A surface rich in exposed aromatic rings poses a chemical problem: a partner has to cover flat, greasy side chains while accommodating their hydroxyl groups and the charged residues around them. Our target, a bacterial protein annotated as DNA polymerase subunit beta, offers such a surface, formed mostly by helices. The binder is a nanobody. No binding has been measured here; every structure and every effect is a prediction.

Target sequence: MNKSEALRFFEEHRQVLVGRFGIKRLALFGSVVRDQADKDSDLDVLVEFEPGNPYRRYFDLLFYLEDQLHCPIDLVCADAVRPQILPYIEKEALYVA

Starting nanobody: QVQLVQSGGGLVQAGGSLRLSCAASVRIEDSIVVGWYRQAPGKQRELVADITGGDDINYADSGKGRFTISRDNAKNTVYLQMNRLKPEDTAVYYCHAWDLARVAFLAWGQGTQVTVSS

Structure prediction before any mutation:
């Protein structure tokens, strides 16, 4: 999946993603955002959920993205990112919701 | 790194029983959720049941009343006892672990086929 395809998908599905999964913010990062992805590359997704236990919403979102995009998804909760790594992710992050 | 090793499963006739096991490579702390999703052919993965190290238990409607989840702290193992199995229960069963405190996915197990013949 390339950058343009990913951005188009997330723009088209924004309302579903926010409403169904309770997403406060959603960003893409990693090789797809840098236009360095090949066909086997993961799509790296950073998610911040609305307040509450994200446990099931994490898996519901993961399965939705896998079913829609047909590529490996690396889904990371923002709360789980180590503080020393987060600035590097946010530097390249493209917020899509 | 957490590893989950599944065992159990197999072929059984409708009305029969199976017990699935999910052995964790680490102690199942109170904040750790271990449980199962299942995926039938052509369907999305769906939650079956989960349990925390603090014994908070949750069951999905599809198996409620027929399935029982439990854990053995000494073996760091979670069990799913499935009774009165139906052909609709045929699926690959995947155990998983989540850390409530870290807000993080930990691992999937390798998957176990359950096949219920009519």
């Amino acid at each position: 999946m390339n950058k343009s395809e990913a951005l188009r998908f997330f723009e088209e599905h924004r309302q579903v993603l926010v409403g169904r999964f309770g997403i406060k913010r959603l960003a893409l990062f990693g090789s797809v955002v840098r236009d360095q992805a090949d066909k086997d590359s993961d799509l790296d997704v950073l998610v911040e959920f609305e307040p509450g236990n994200p446990y099931r919403r994490y898996f519901d979102l993961l399965f939705y993205l896998e079913d829609q995009l047909h590529c490996p998804i690396d889904l990371v909760c923002a709360d789980a990112v180590r503080p020393q790594i987060l600035p590097y992710i946010e530097k390249e992050a493209l917020y899509v919701a | 790194q957490v590893q989950l090793v599944q065992s159990g499963g197999g072929l059984v006739q409708a009305g029969g029983s199976l017990r699935l096991s999910c052995a964790a490579s680490v102690r199942i702390e109170d904040s750790i959720v271990v449980g199962w999703y299942r995926q039938a052919p052509g369907k999305q993965r769906e939650l079956v049941a989960d349990i925390t190290g603090g014994d908070d238990i949750n069951y999905a409607d599809s198996g409620k009343g027929r399935f029982t989840i439990s854990r053995d702290n000494a073996k760091n193992t979670v069990y799913l006892q499935m009774n009165r199995l139906k052909p609709e229960d045929t699926a690959v069963y995947y155990c998983h672990a989540w850390d409530l405190a870290r807000v993080a996915f930990l691992a999937w197990g390798q998957g176990t086929q359950v096949t219920v013949s009519s």

Residues are numbered sequentially along each chain, not by an antibody scheme. In the starting model, the target's Y55, Y58, F59 and F63 are covered by the binder's V33 in CDR1, D50 in CDR2, H96, W98 and F105 in CDR3, and Y37, R45 and W108 in the framework. The binder's D50 and H96 also hydrogen-bond to Y55. Toward the edges, binder L47 meets target R56, and binder V103 meets target P54, C77 and D79.

Each variant makes one change to the binder and is compared with the parent sequence, meaning the best design up to that point.

## Alanine 104

Q: Is A104→Q, in CDR3, likely to harm binding?

A: No, it is predicted to help. Alanine only grazes the target's A80, and glutamine does much the same. A longer, polar side chain is reasonable at the edge of an interface, but the contacts do not explain the gain. Q104 joins the parent sequence.

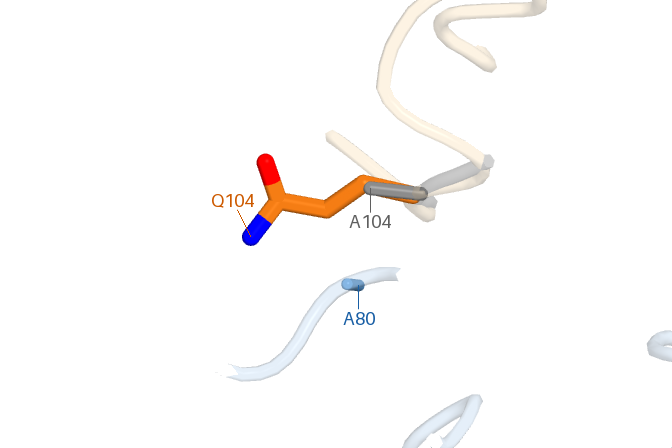
A104→Q beside target A80, with the old side chain in gray, the new one in orange and target residues in blue, as in all the close-ups. These views use one predicted model apiece and draw its polar contacts as dashes; the text counts only contacts that most of the models share.

## Aspartate 50

Q: Can the D50→P variant, changed in CDR2, out-bind the parent sequence?

A: No, it is predicted to fall far short. Aspartate lies against the target's Y55 and hydrogen-bonds to it; with proline, the binder cannot be placed reliably on the target. Proline lacks a backbone NH and restricts the chain's angles, so it may distort the strand that supports this part of the binding face.

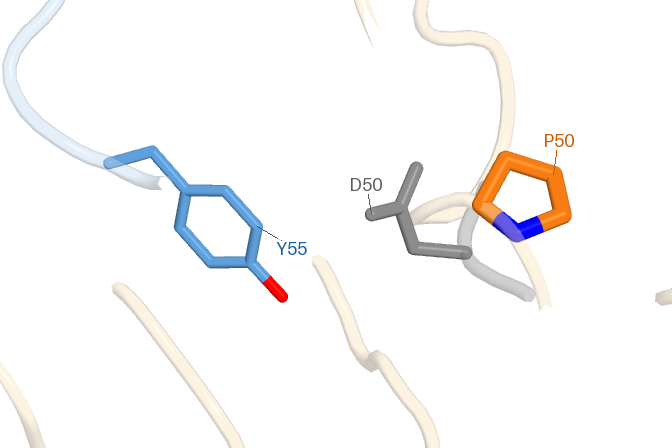
D50→P beside target Y55.

## Valine 33

Q: What is the binding consequence of V33→D, in CDR1?

A: Greatly reduced binding, by prediction. Valine gives the target's Y55 a nonpolar surface to rest on, and the aspartate variant yields no trustworthy model of the complex. A likely reason is the cost of stripping water from a carboxylate next to an aromatic ring, with no positive partner to compensate.

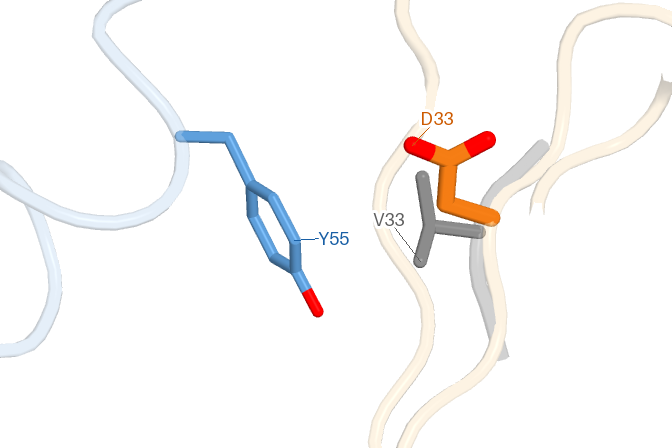
V33→D beside target Y55, with the variant laid onto the parent's pose.

## Asparagine 58

Q: If N58→R were made in CDR2, would binding suffer?

A: Yes, it is expected to suffer. The binder's neutral asparagine just brushes the target's R56. Arginine brings a second positive charge close to that residue, and repulsion is the natural inference.

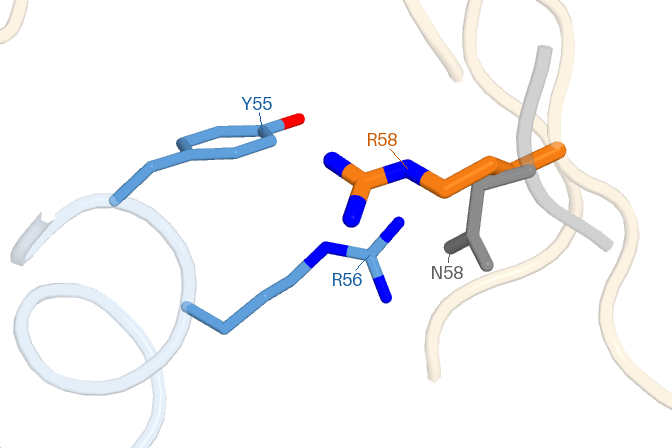
Binder N58→R near target Y55 and R56.

## Tryptophan 98

Q: Is W98→F, in CDR3, tolerated without loss of affinity?

A: Yes, and predicted affinity even improves. Tryptophan nestles among the target's Y55, Y58 and F59. Phenylalanine keeps all three and adds P54. Elsewhere, the binder's R45 gains salt bridges to target E66 and D67, while binder D50 loses its hydrogen bond to Y55.

The smaller ring may let the whole face seat more closely, though we cannot separate the local fit from the distant salt bridges. F98 is carried forward alongside Q104.

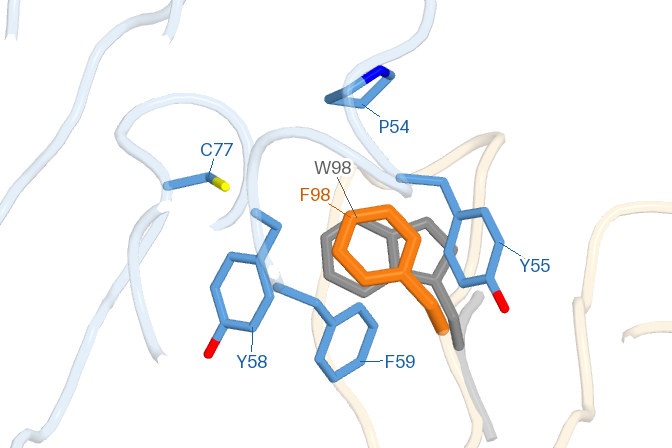
W98→F among target P54, Y55, Y58, F59 and C77.

## Threonine 52

Q: What does T52→Q, in CDR2, do to affinity for the target?

A: It raises the computed affinity. Neither threonine nor glutamine makes a lasting contact with the target, but the binder's L100, in CDR3, now settles against target P54. The effect may therefore be indirect, with one loop influencing how its neighbor sits. The parent sequence now carries Q52, F98 and Q104.

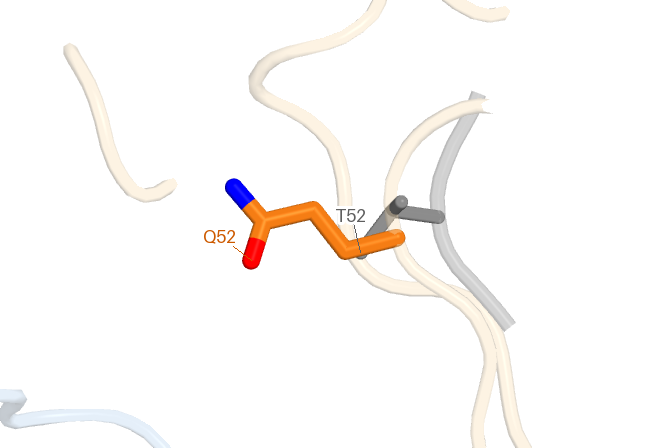
T52→Q, with no target residue near enough to draw.

## Valine 33 again

Q: Is V33→I, in CDR1, likely to be harmful?

A: No, it is likely neutral. Isoleucine rests on the target's Y55 as valine does, so the position seems to accept either branched, nonpolar side chain. Hydrogen bonds appear from binder Y37 to target R56 and from binder D50 to Y55, yet they bring no clear predicted benefit. The parent keeps valine.

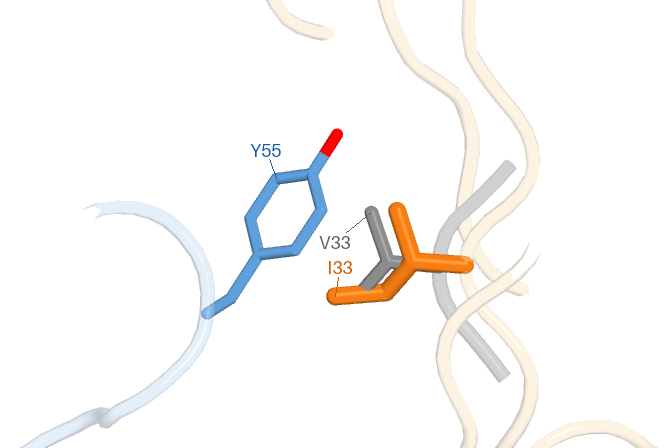
V33→I beside target Y55.

## Phenylalanine 105

Q: Can the F105→L variant, changed in CDR3, bind more tightly than the parent?

A: No, it falls short in the prediction. Both side chains lie against the target's Y58 and F59. Leucine may fit those rings less well, but its partners are the same, so that remains a guess.

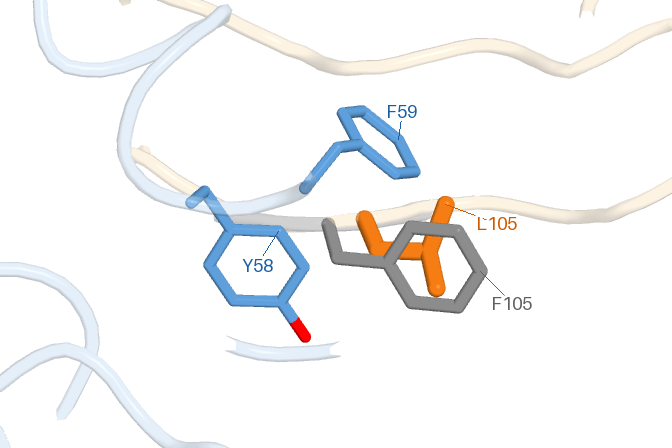
F105→L against target Y58 and F59.

## Phenylalanine 98

Q: How would we sum up the effect of F98→M, in CDR3?

A: Sharply reduced binding is predicted. Methionine holds on to the target's Y55 and Y58 but gives up P54 and F59, and binder Q104 loses its contact with target A80. Methionine is hydrophobic too, but narrow and flexible. Since tryptophan and phenylalanine both reach Y55, Y58 and F59 together, this spot probably needs the breadth of a ring.

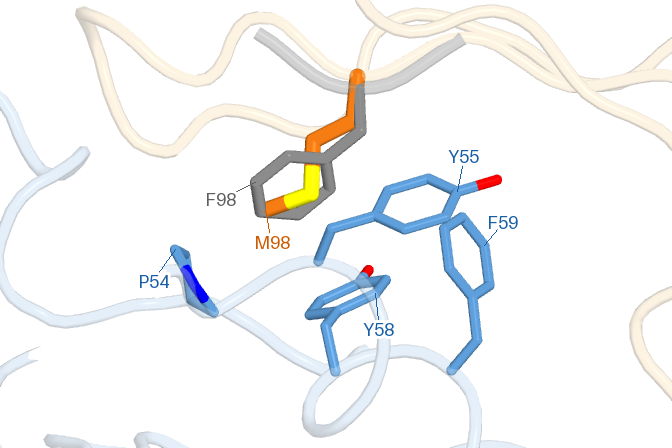
F98→M among target P54, Y55, Y58 and F59.

## Aspartate 56

Q: Would binding suffer if the binder's D56→N were made in CDR2?

A: No, it is predicted to hold steady. Neither residue engages the target consistently, and removing the charge while keeping the shape seems to matter little here. The parent is unchanged.

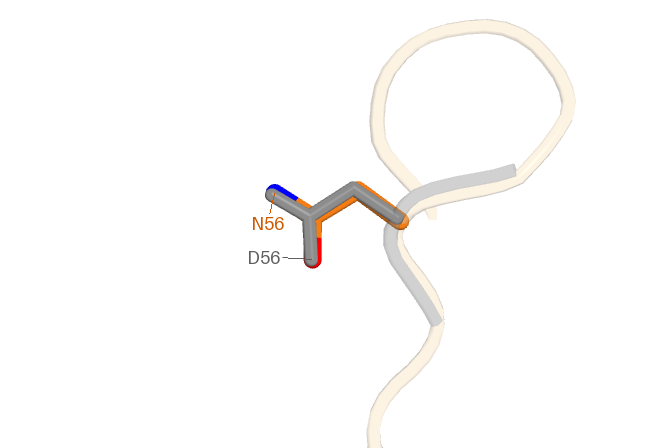
Binder D56→N, with no target residue close enough to show.

## Glycine 35

Q: Can the binder take G35→D, in CDR1, without losing affinity?

A: No, the predicted loss is large. Glycine makes only glancing contact with the target's Y55, and with aspartate no dependable binding arrangement emerges. Having no side chain, glycine probably leaves room for the target's ring. Aspartate adds both bulk and charge, and this variant cannot tell us which matters more.

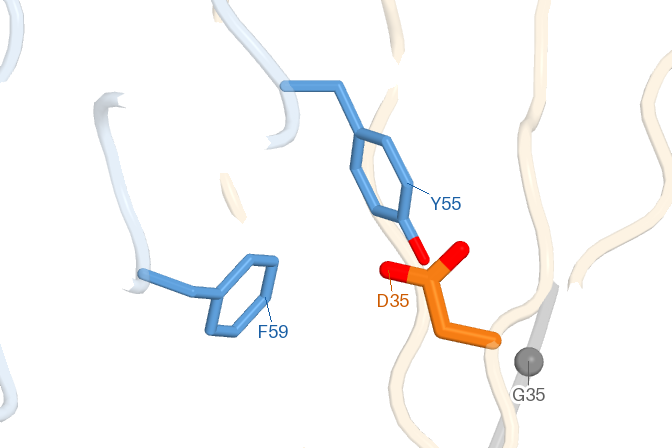
G35→D near target Y55 and F59, with the variant superimposed on the parent's pose.

## Valine 103

Q: What does V103→G, in CDR3, do to affinity?

A: It lowers it, in the model. Valine fits against the target's P54, C77 and D79, whereas glycine merely skims P54, C77 and A80. The change removes nonpolar surface and may also loosen the loop.

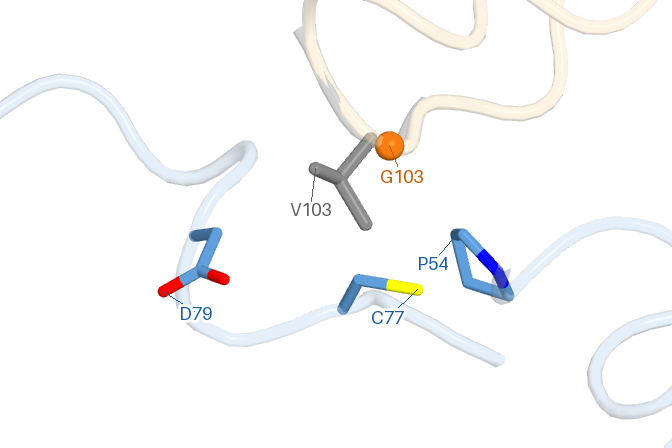
V103→G near target P54, C77 and D79.

## Arginine 102

Q: Is R102→W, in CDR3, likely to hurt binding?

A: Yes, it is likely harmful. Each residue has only a faint contact with the target's D79 and A80, so the large ring finds little to cover. Arginine may offer a loose attraction to the acidic D79, although no salt bridge is modelled.

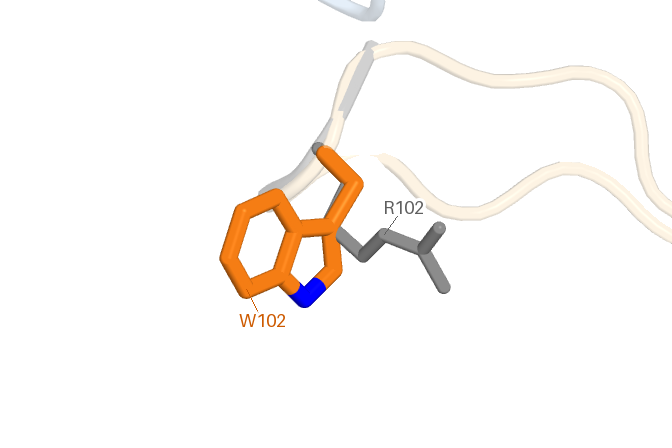
R102→W, with no target residue within drawing range.

## Histidine 96

Q: Can the H96→M variant, changed in CDR3, outdo the parent?

A: No, its predicted binding is weaker. Methionine still touches the target's Y55 and F59 but loses histidine's hydrogen bond to Y55. The binder's R45 also loses its salt bridges to target E66 and D67, and binder L47 leaves target R56.

New hydrogen bonds, from binder Y37 and D50 to Y55 and from binder Q44 to the backbone of target F63, do not make up the difference. Histidine may help set the register of the whole interface.

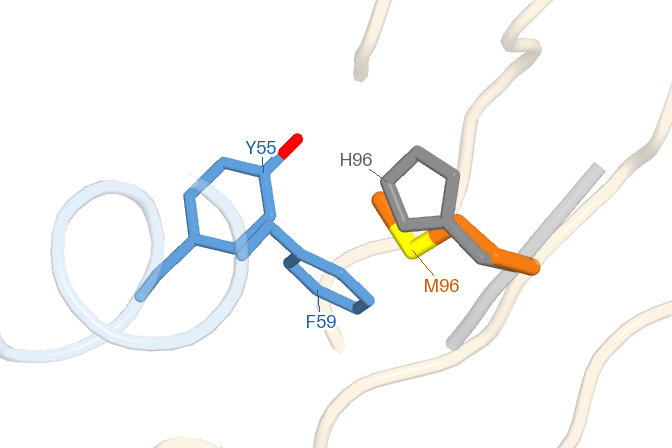
H96→M against target Y55 and F59.

## Aspartate 50 again

Q: What follows for binding from D50→S, in CDR2?

A: Essentially unaltered binding is expected. In the current parent, aspartate touches the target's Y55 without a hydrogen bond, and serine keeps that contact. The carboxylate thus looks dispensable, which supports a backbone explanation for the proline result. The parent retains D50.

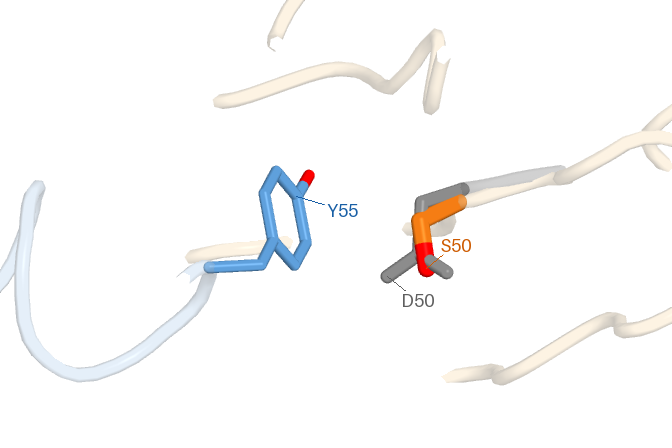
D50→S beside target Y55.

## Phenylalanine 105 again

Q: If F105→I were made in CDR3, would binding weaken?

A: No, it should hold about level, by prediction. Isoleucine keeps the target's Y58 and F59, while other contacts shuffle. Binder L47 gains target Y55 and F59, and binder Q52 hydrogen-bonds to target N53. Meanwhile the binder's Y37, F98 and V103 lose target F59, P54 and D79, respectively.

A ring is evidently not essential at 105. These shifts may offset its loss, but why isoleucine fares better than leucine is unclear. The parent keeps phenylalanine.

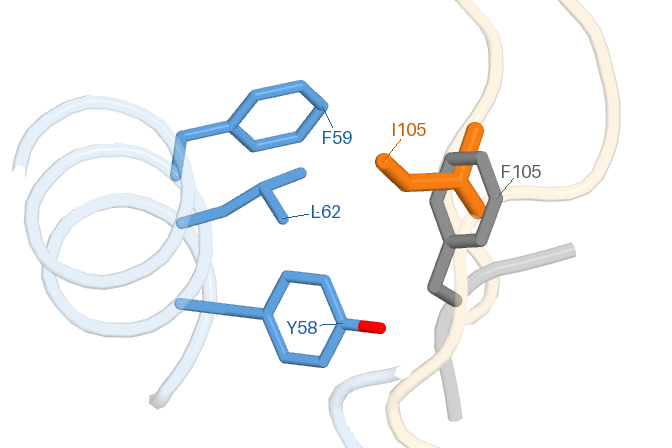
F105→I near target Y58, F59 and L62.

## Leucine 100

Q: Is L100→F, in CDR3, tolerated with affinity intact?

A: No, predicted affinity drops steeply. Leucine rests on the target's P54 alone. Phenylalanine touches N53, P54 and Y55, and binder D50 regains its hydrogen bond to Y55. Those additions do not explain a loss. The rigid ring may strain the loop, and touching more residues need not mean fitting better.

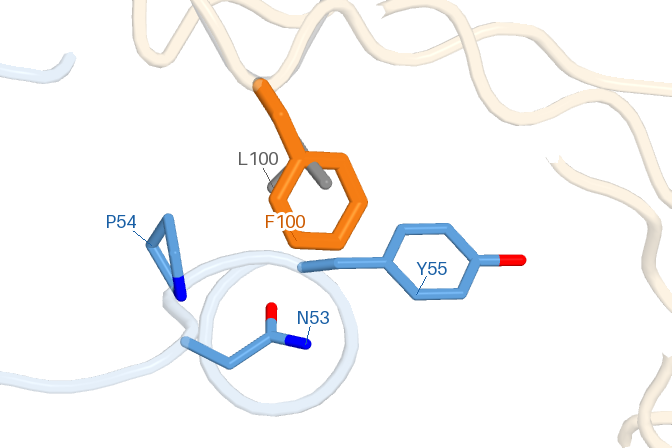
L100→F beside target N53, P54 and Y55.

## Glutamate 29

Q: What does E29→S, in CDR1, do to affinity?

A: Nothing meaningful is predicted. Neither side chain stays in contact with the target, so shortening this one and removing its charge plausibly leaves the interface alone. The parent keeps glutamate.

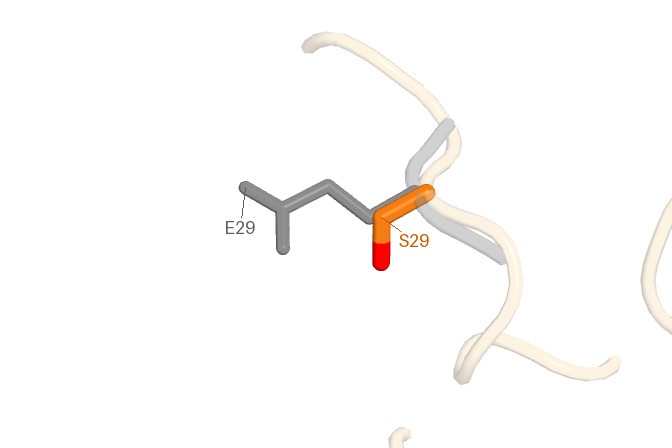
E29→S, with no target residue near enough to appear.

## What this target wants

The best design overall combines A104→Q, W98→F and T52→Q. It is predicted to bind far better than the starting nanobody, and its interface is modelled with confidence.

Final sequence: QVQLVQSGGGLVQAGGSLRLSCAASVRIEDSIVVGWYRQAPGKQRELVADIQGGDDINYADSGKGRFTISRDNAKNTVYLQMNRLKPEDTAVYYCHAFDLARVQFLAWGQGTQVTVSS

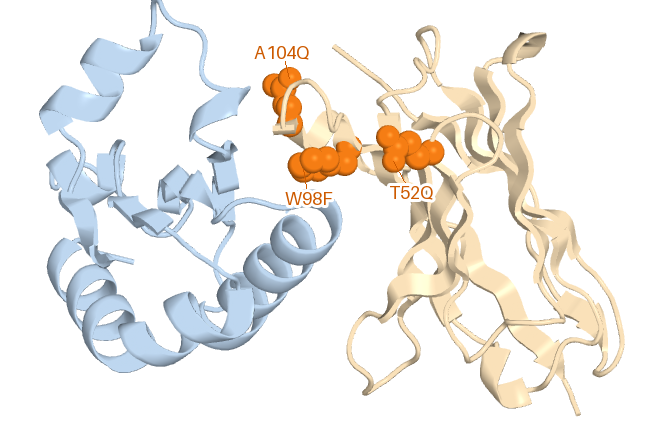
The whole final complex, with the target pale blue, the binder pale orange and the side chains that differ from the start as orange spheres.

The predictions favor a closely fitted, largely nonpolar cover for the target's P54, Y55, Y58 and F59. On the binder, that means a ring at 98, with phenylalanine preferred to tryptophan, and phenylalanine or isoleucine at 105. Around target Y55, they favor valine or isoleucine at 33, glycine at 35 and a hydrogen-bonding histidine at 96, while 50 accepts aspartate or serine. Leucine at 100 and valine at 103 supply moderately sized cover for P54.

In the final model, the binder's framework extends the interface: Y37 and W108 lie over target F59 and F63, L47 meets R56, and R45 pairs with E66 and D67. These positions are untested here. At the margins, glutamine is favored at 52 and 104, for less certain reasons, while the changes tried at binder 29 and 56 make little difference.

The predictions argue against aspartate at 33 or 35, proline at 50, and a positive charge facing the target's R56. They also disfavor methionine at 96 or 98, glycine at 103, leucine at 105, and bulky rings at 100 or 102.